The target is a putative esterase from Clostridium saccharobutylicum. Its site is a largely hydrophobic surface of helices, strands and loops, bordered by charged side chains.

Target sequence: MSIVCIGDSLTFGYGVKESDNWGSILSTKIKENLINKGIPGNTTTEMKERFIEDVVNHKPCKVLIMGGTNDVFLNFRIDDILNNINTMVQMCEINNIIPIILTPLPVKDNIQVKTWFEDMDYKKVNKSLAELSSFLINYGEEKNIKCIDLGALLLEEGKIID

Starting minibinder, 76 residues: MLSLSEIIAEVLLIILLEDDDDPEEYADAIEELIRNGNEDAVLALLRIAYKAVDKNNPEYKEYFKELYEEYRKRSR

Modelled complex:
Amino acid sequence: MSIVCIGDSLTFGYGVKESDNWGSILSTKIKENLINKGIPGNTTTEMKERFIEDVVNHKPCKVLIMGGTNDVFLNFRIDDILNNINTMVQMCEINNIIPIILTPLPVKDNIQVKTWFEDMDYKKVNKSLAELSSFLINYGEEKNIKCIDLGALLLEEGKIID
Amino acid sequence: MLSLSEIIAEVLLIILLEDDDDPEEYADAIEELIRNGNEDAVLALLRIAYKAVDKNNPEYKEYFKELYEEYRKRSR
């Protein structure tokens, strides 16, 4: 049996050694074969467009879906992000795949990001990501689909772990 | 001390074990993370798992609640 992880840069493991990305670490702890389908820079539209090839055709028992960060960077509407997520969930239902939605992590105000996007308003972006996360959580509740609030790992109540 | 990637992996492991028929393995994974994790990571994990369990496995709700309160008392 296999599990697919579909997403963007964090799912891909951009900027970390392959053995140290979360998917590689998780793969050493589970029975299933974990297939990483993260693509840096992907929006939920691009994830939807490749969902059959990268997820359905592998016939996984479960898929971890994490996206929306790049959509927010590109100022896409939250409704459009949710529609793309819903389309991917419907594909899971048709193909007997259990979807698990992971909320996006807030972006860090670090020196590398400042180098590329000096004018980026991190407060505005993180506010939009928190709003998206709230809608994803509500969506999961309404559809009886697991939605894991990974953004909680970096909440004001806790320190950034890395 | 666990990295962000390690914390994400442990959270997802626990969530994936939640659907298992072996509640002892599930509890063992949680106890291992509590024993080996840093304070902020453990509290964040317990908060995330508590919300997920409340909806899917209410029997584990009291277990998580007790672990969270016990850990918080020790951490002050």

Every structure and binding effect described here is computed, and none is measured. At the start, the binder's first helix lies across target Trp22, Ile25 and Leu26, while its third helix meets target Leu153. Each round mutates the current lead, the best binder so far.

Round 1. Does Asp28Ala make the binder less effective at binding the target?

Result: Yes, it is predicted to be less effective. Binder Asp28, in helix 2, has no lasting target contact, yet the variant finds no reliable binding position. The contacts do not explain why.

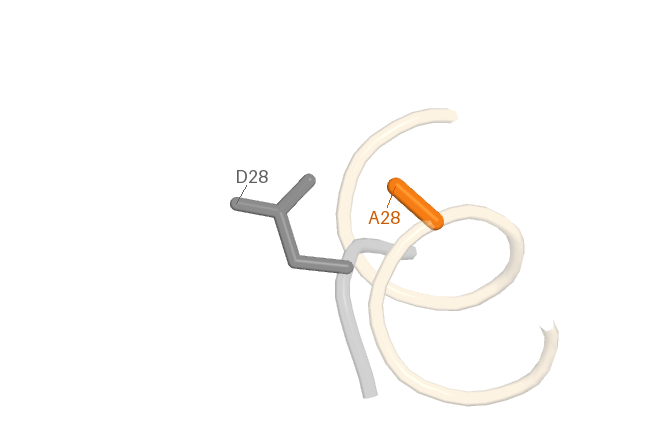
Asp28Ala, with the old side chain gray and the new orange; target residues, blue in these close-ups, are too distant to appear here. These views use one predicted model apiece and draw its polar contacts as dashes; only those that persist from model to model count as bonds in the text.

Round 2. My budget covers only variants that improve binding. Does Asn38Met qualify?

Result: It doesn't; predicted binding goes down. Binder Asn38, in helix 3, does not consistently touch the target, and the methionine variant cannot be placed with confidence. Losing a polar side chain may affect the binder's own structure.

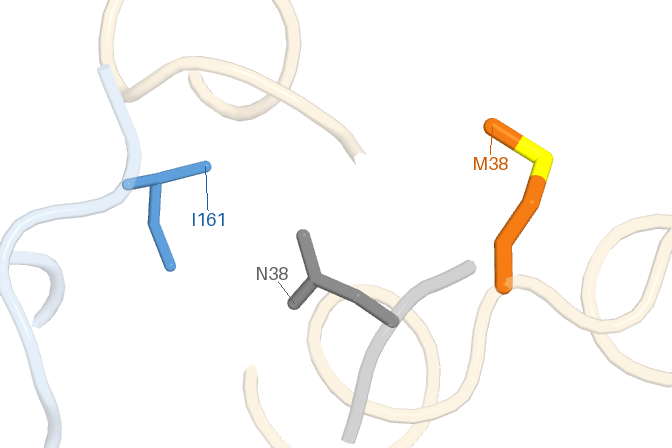
Asn38Met, laid onto the earlier pose, with target Ile161.

Round 3. How does Val53Ile affect recognition of the target?

Result: Predicted recognition improves, and this becomes the current lead. Valine in this binder loop has no stable contact, while the larger isoleucine grazes target Lys146. Next door, binder Ala52 gains a backbone hydrogen bond to that lysine, perhaps because the loop sits better. Binder Leu13 also gains contact with target Leu26, although binder Asp19 loses its salt bridge to target Lys146.

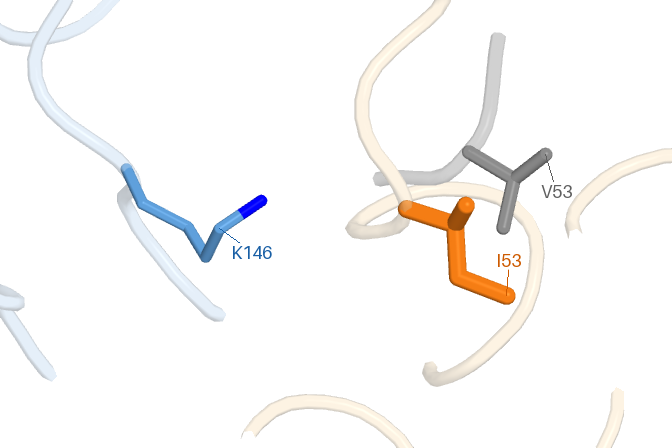
Val53Ile with target Lys146.

Round 4. Compared with the current lead, does Ile53Glu improve binding?

Result: No, predicted binding declines sharply. Glutamate might seem a natural partner for target Lys146, which the isoleucine only brushes, but no convincing complex forms. A nearby opposite charge does not guarantee a salt bridge.

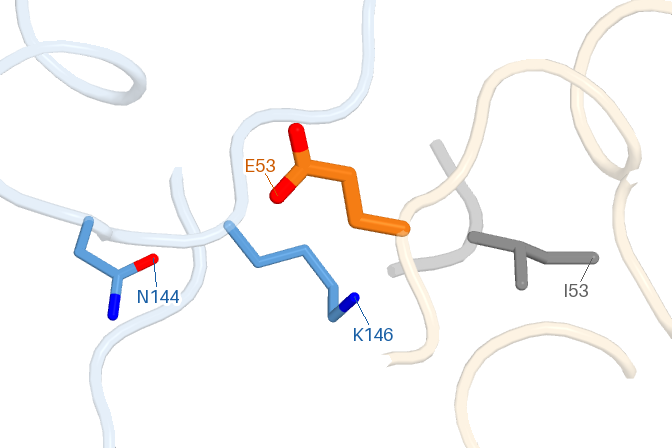
Ile53Glu, laid onto the earlier pose, with target Asn144 and Lys146.

Round 5. Does Asp20Ala disrupt the binder's association with the target?

Result: Yes, modelled association weakens. The binder's loop aspartate lightly touches target Lys31; alanine keeps no contact, and the binder sits differently. The negative charge may help orient it.

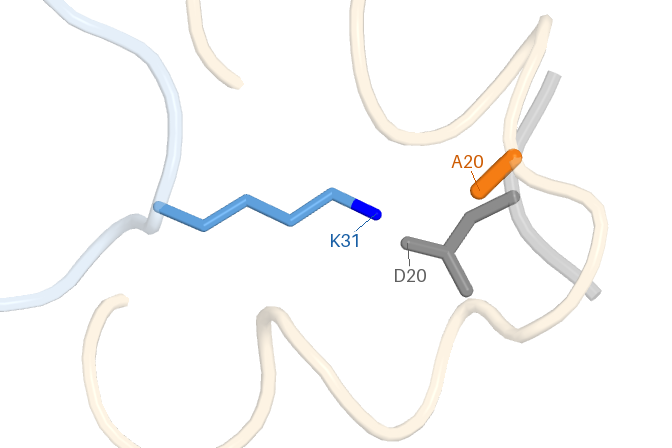
Binder Asp20Ala with target Lys31.

Round 6. I'm deciding whether to order Ser5Asn. Does it bind better or worse than the current lead?

Result: Better; predicted binding improves, and the mutation is kept. In helix 1, serine hydrogen-bonds to the backbone of target Asp20 and rests against target Asn21 and Trp22. Asparagine lies against all three and bonds to the Trp22 backbone instead, suggesting that its longer amide fits this corner better. Binder Leu4 and Ala9 pick up contacts with target Leu105 and Trp22 respectively, while binder Asp19 loses its salt bridge to target Lys62.

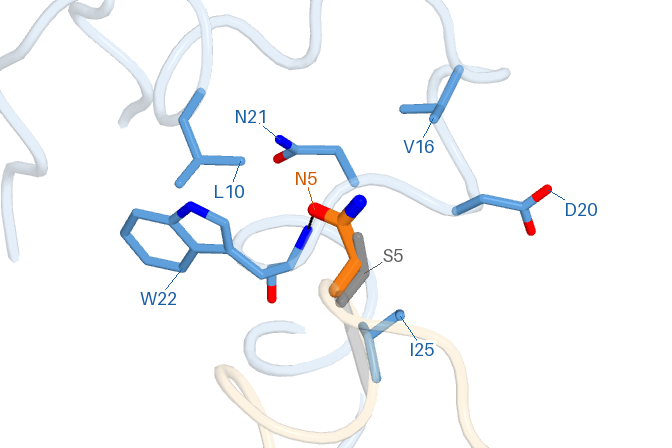
Ser5Asn with target residues including Asp20, Asn21 and Trp22.

Round 7. Does Leu4Met/Glu10Ala make the binder less effective?

Result: Yes, much less effective in the prediction. Both positions are in helix 1. Leucine touches target Leu105, and methionine also reaches target Leu10, Met66 and Ile161, but alanine gives up glutamate's salt bridge to target Lys29 and the binder shifts position. More contacts need not mean a better fit, though neither mutation can be blamed alone.

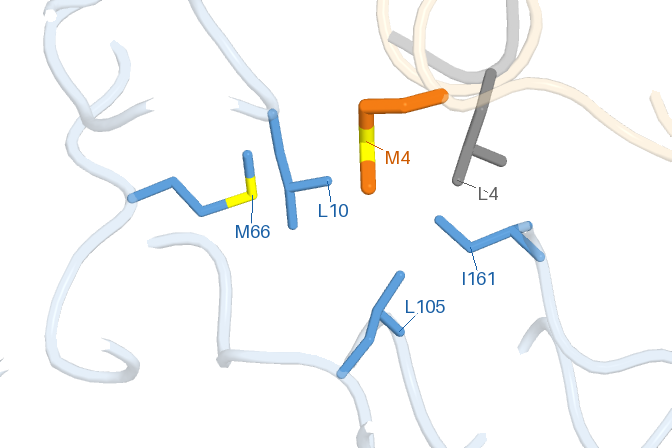
Leu4Met, with the old binder laid onto the new pose, and target Leu10, Met66, Leu105 and Ile161.

Round 8. If only improved binders are worth buying, does Leu13Tyr qualify?

Result: It doesn't; computed binding goes down. This helix 1 leucine rests on target Leu26 and Lys29, whereas tyrosine keeps only Lys29. Binder Ala52 also loses its hydrogen bond to target Lys146 and its contact with target Ile148. The bulky ring may unsettle how the binder sits.

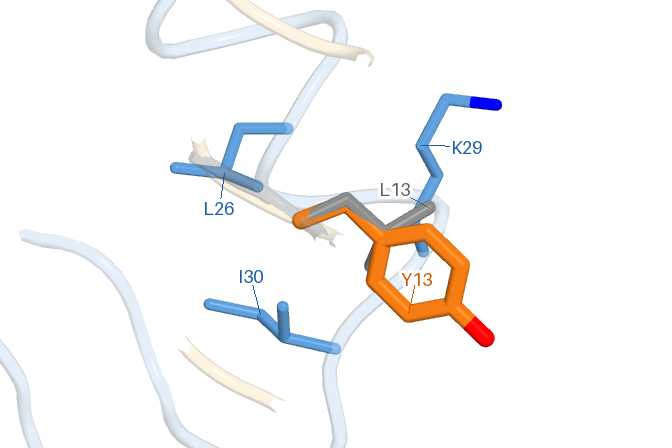
Leu13Tyr with target Leu26, Lys29 and Ile30.

Round 9. What does Leu2Lys do to recognition?

Result: Predicted recognition suffers badly. The leucine, in the binder's opening loop, has no regular partner, and lysine just reaches target Ile161. Binder Asp19 regains its salt bridge to target Lys62, but binder Glu10 loses its own to target Lys29, and both Ala52 contacts go. The damage appears indirect.

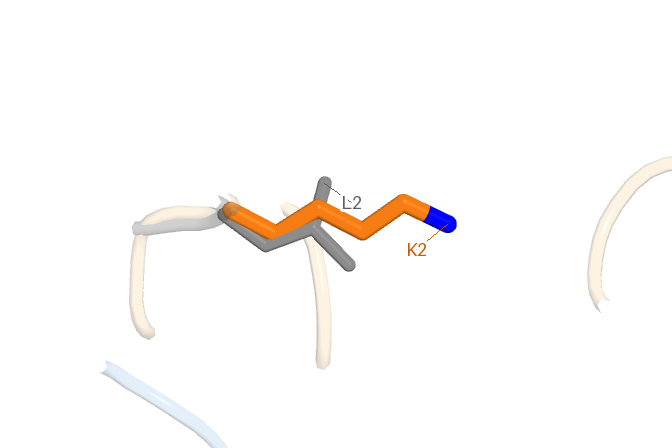
Leu2Lys, with no target residue near enough to draw.

Round 10. Does Arg47His bind better than the current lead?

Result: No, predicted binding declines steeply. From helix 3, arginine hydrogen-bonds to the backbone of target Ala152, while the shorter histidine holds no contact. Binder Ala52 again lets go of target Lys146 and Ile148. Salt bridges from binder Asp19 to target Lys62 and Lys146 apparently cannot compensate.

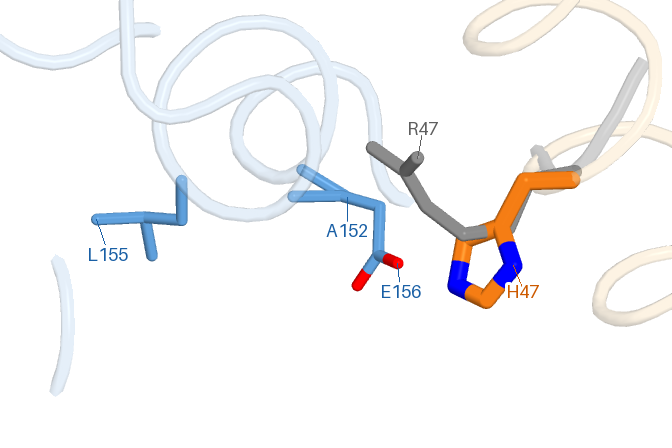
Arg47His with target Ala152, Leu155 and Glu156.

Round 11. Does Leu12Phe disrupt association?

Result: Yes, modelled association is severely disrupted. This helix 1 leucine nestles among target Trp22, Leu26 and Leu102, and with phenylalanine no dependable arrangement emerges. Both are hydrophobic, so the rigid ring is probably the wrong size or shape.

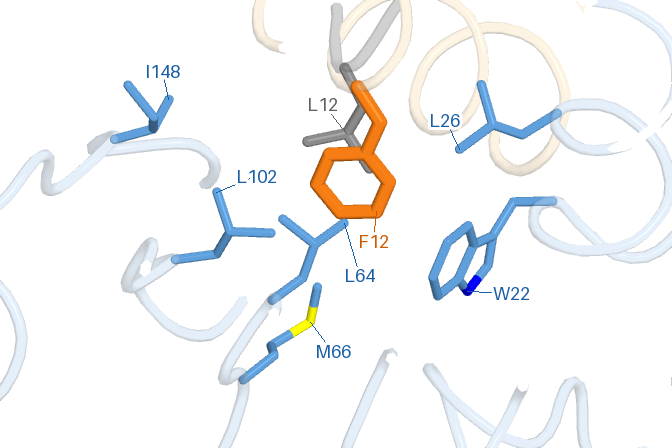
Leu12Phe with target residues including Trp22, Leu26 and Leu102.

Round 12. Before I order Ser3Arg/Arg47His, does it bind better or worse?

Result: Far worse, by prediction. Binder Ser3, in the opening loop, has no firm contact, and arginine there skims target Asp162. Binder His47 now touches and hydrogen-bonds to target Glu156, replacing the bond to target Ala152, and both binder Ala52 contacts vanish. Since Arg47His also fares badly alone, it is the likelier cause.

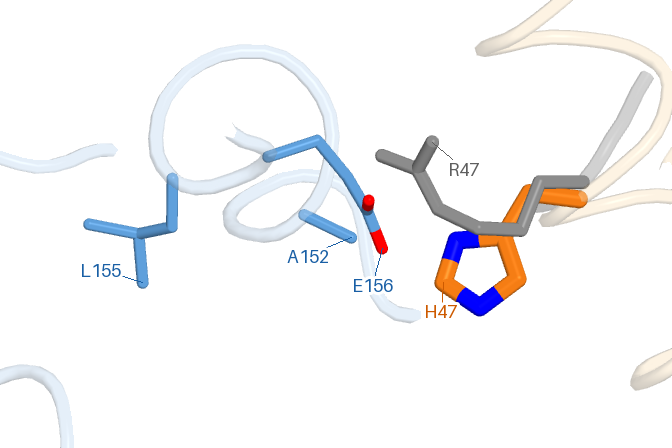
Arg47His in the double mutant, with target Ala152, Leu155 and Glu156.

Round 13. Does Ala9Leu/Ala41Met leave the binder less effective?

Result: Yes, it is predicted to be far less effective, with no trustworthy placement. Binder Ala9, in helix 1, fits against target Trp22, Ile25 and Leu26, while Ala41 in helix 3 has no persistent contact. Crowding at position 9 is plausible, but the mutations are not tested separately.

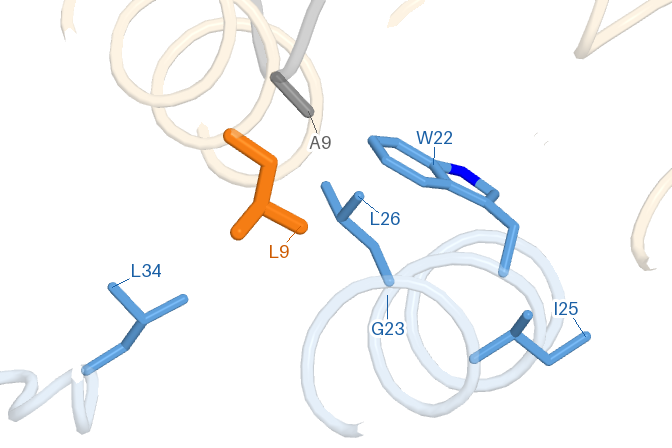
Ala9Leu with target residues including Trp22, Ile25 and Leu26.

Round 14. I can fund only gains in binding. Does Ile7Met qualify?

Result: It doesn't; expected binding falls a long way. Isoleucine in helix 1 spans target Leu153 and Ile161, but methionine retains only Leu153, and binder Ala52 loses its hydrogen bond. New contacts elsewhere, including binder Ile8 with target Leu10, do not rescue it. A branched side chain seems to fit better than a flexible one.

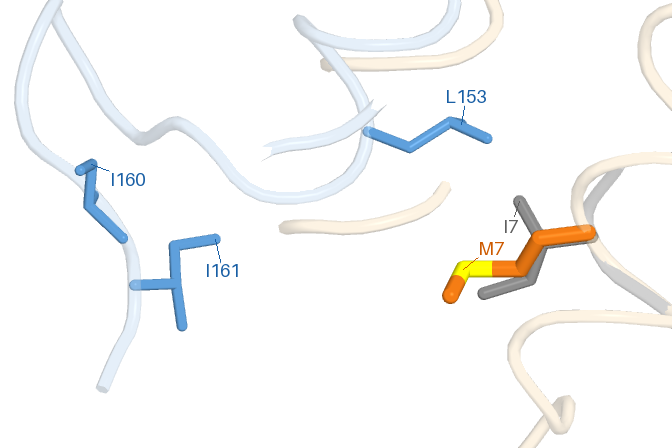
Ile7Met with target Leu153, Ile160 and Ile161.

Round 15. How does Leu16Gln/Ile48Val affect recognition?

Result: Predicted recognition improves, and both mutations join the current lead. In helix 1, leucine touches target Ile3 and Leu26; glutamine instead lies against target Ile30 and hydrogen-bonds to target Glu32 and Lys62. Its amide can both donate and accept, which suits that charged pair. In helix 3, valine preserves isoleucine's contacts with target Ala152 and Leu153. The new bonds may explain the gain, but neither mutation is tested alone.

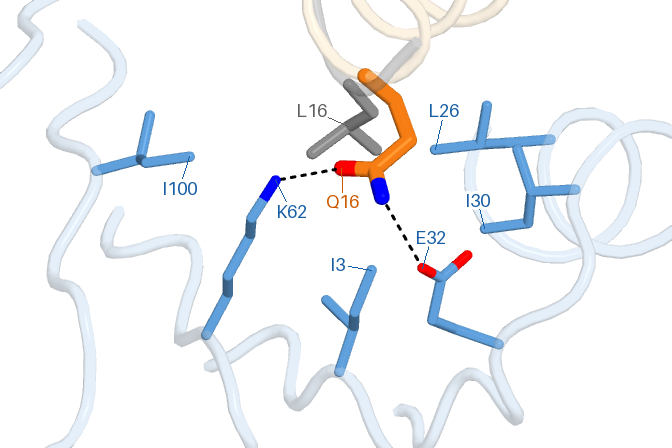
Leu16Gln with target residues including Ile30, Glu32 and Lys62.

Round 16. On this updated lead, does Leu13Tyr improve binding?

Result: No, computed binding declines greatly. Tyrosine again keeps target Lys29 and loses target Leu26. One helical turn away, binder Gln16 loses its hold on target Ile30, Glu32 and Lys62, suggesting that the ring displaces its neighbour.

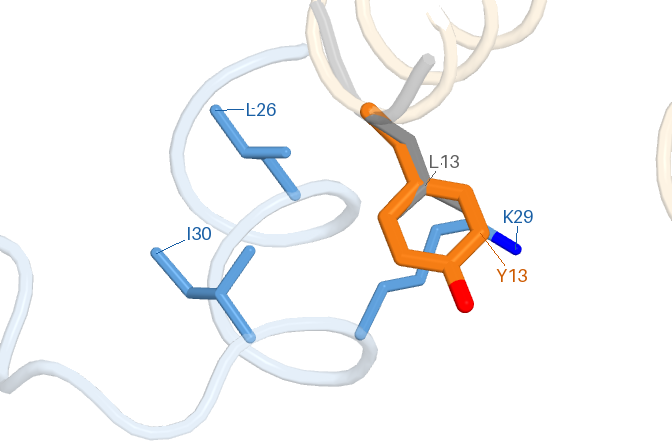
Leu13Tyr with target Leu26, Lys29 and Ile30.

Round 17. Does Ile7Met/Asn36Leu disrupt association?

Result: Yes, predicted association is badly disrupted. Binder Ile7 contacts target Leu153 and Ile161, while Asn36 in helix 2 has no settled partner. The variant's position on the target is uncertain. Ile7Met is harmful alone and may account for this.

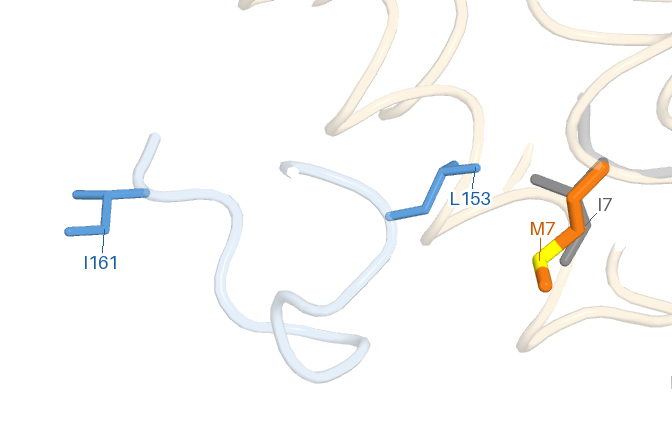
Ile7Met in the double mutant, with target Leu153 and Ile161.

The best design overall carries Ser5Asn/Leu16Gln/Ile48Val/Val53Ile. It has a confidently modelled interface and is predicted to bind far better than the start.

Final sequence: MLSLNEIIAEVLLIIQLEDDDDPEEYADAIEELIRNGNEDAVLALLRVAYKAIDKNNPEYKEYFKELYEEYRKRSR

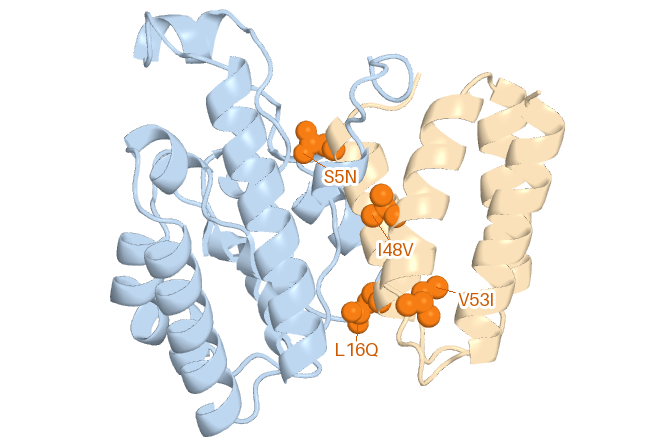
The final complex, with the target pale blue, the binder pale orange and the side chains that differ from the start as orange spheres.

For this target, the predictions favor a closely fitted hydrophobic face on helix 1. Binder Ile8, a small Ala9, Leu12 and Leu13 cover the patch around target Trp22 and Leu26, binder Leu4 meets target Leu105, and a branched Ile7 spans target Leu153 and Ile161. Polar partners line the edges: binder Asn5 for the target Trp22 backbone, Gln16 for target Glu32 and Lys62, and Glu10 and Glu18 for target Lys29 and Lys146 respectively.

On helix 3, they favor a long Arg47 reaching the target Ala152 backbone, a branched hydrophobic residue at 48, and Ala52 held against target Lys146 and Ile148, followed by isoleucine at 53. They argue against aromatic rings at binder positions 12 and 13, methionine at 7, histidine at 47 and glutamate at 53, and against assuming that positions with little target contact, such as 2, 20, 28 and 38, are free to change.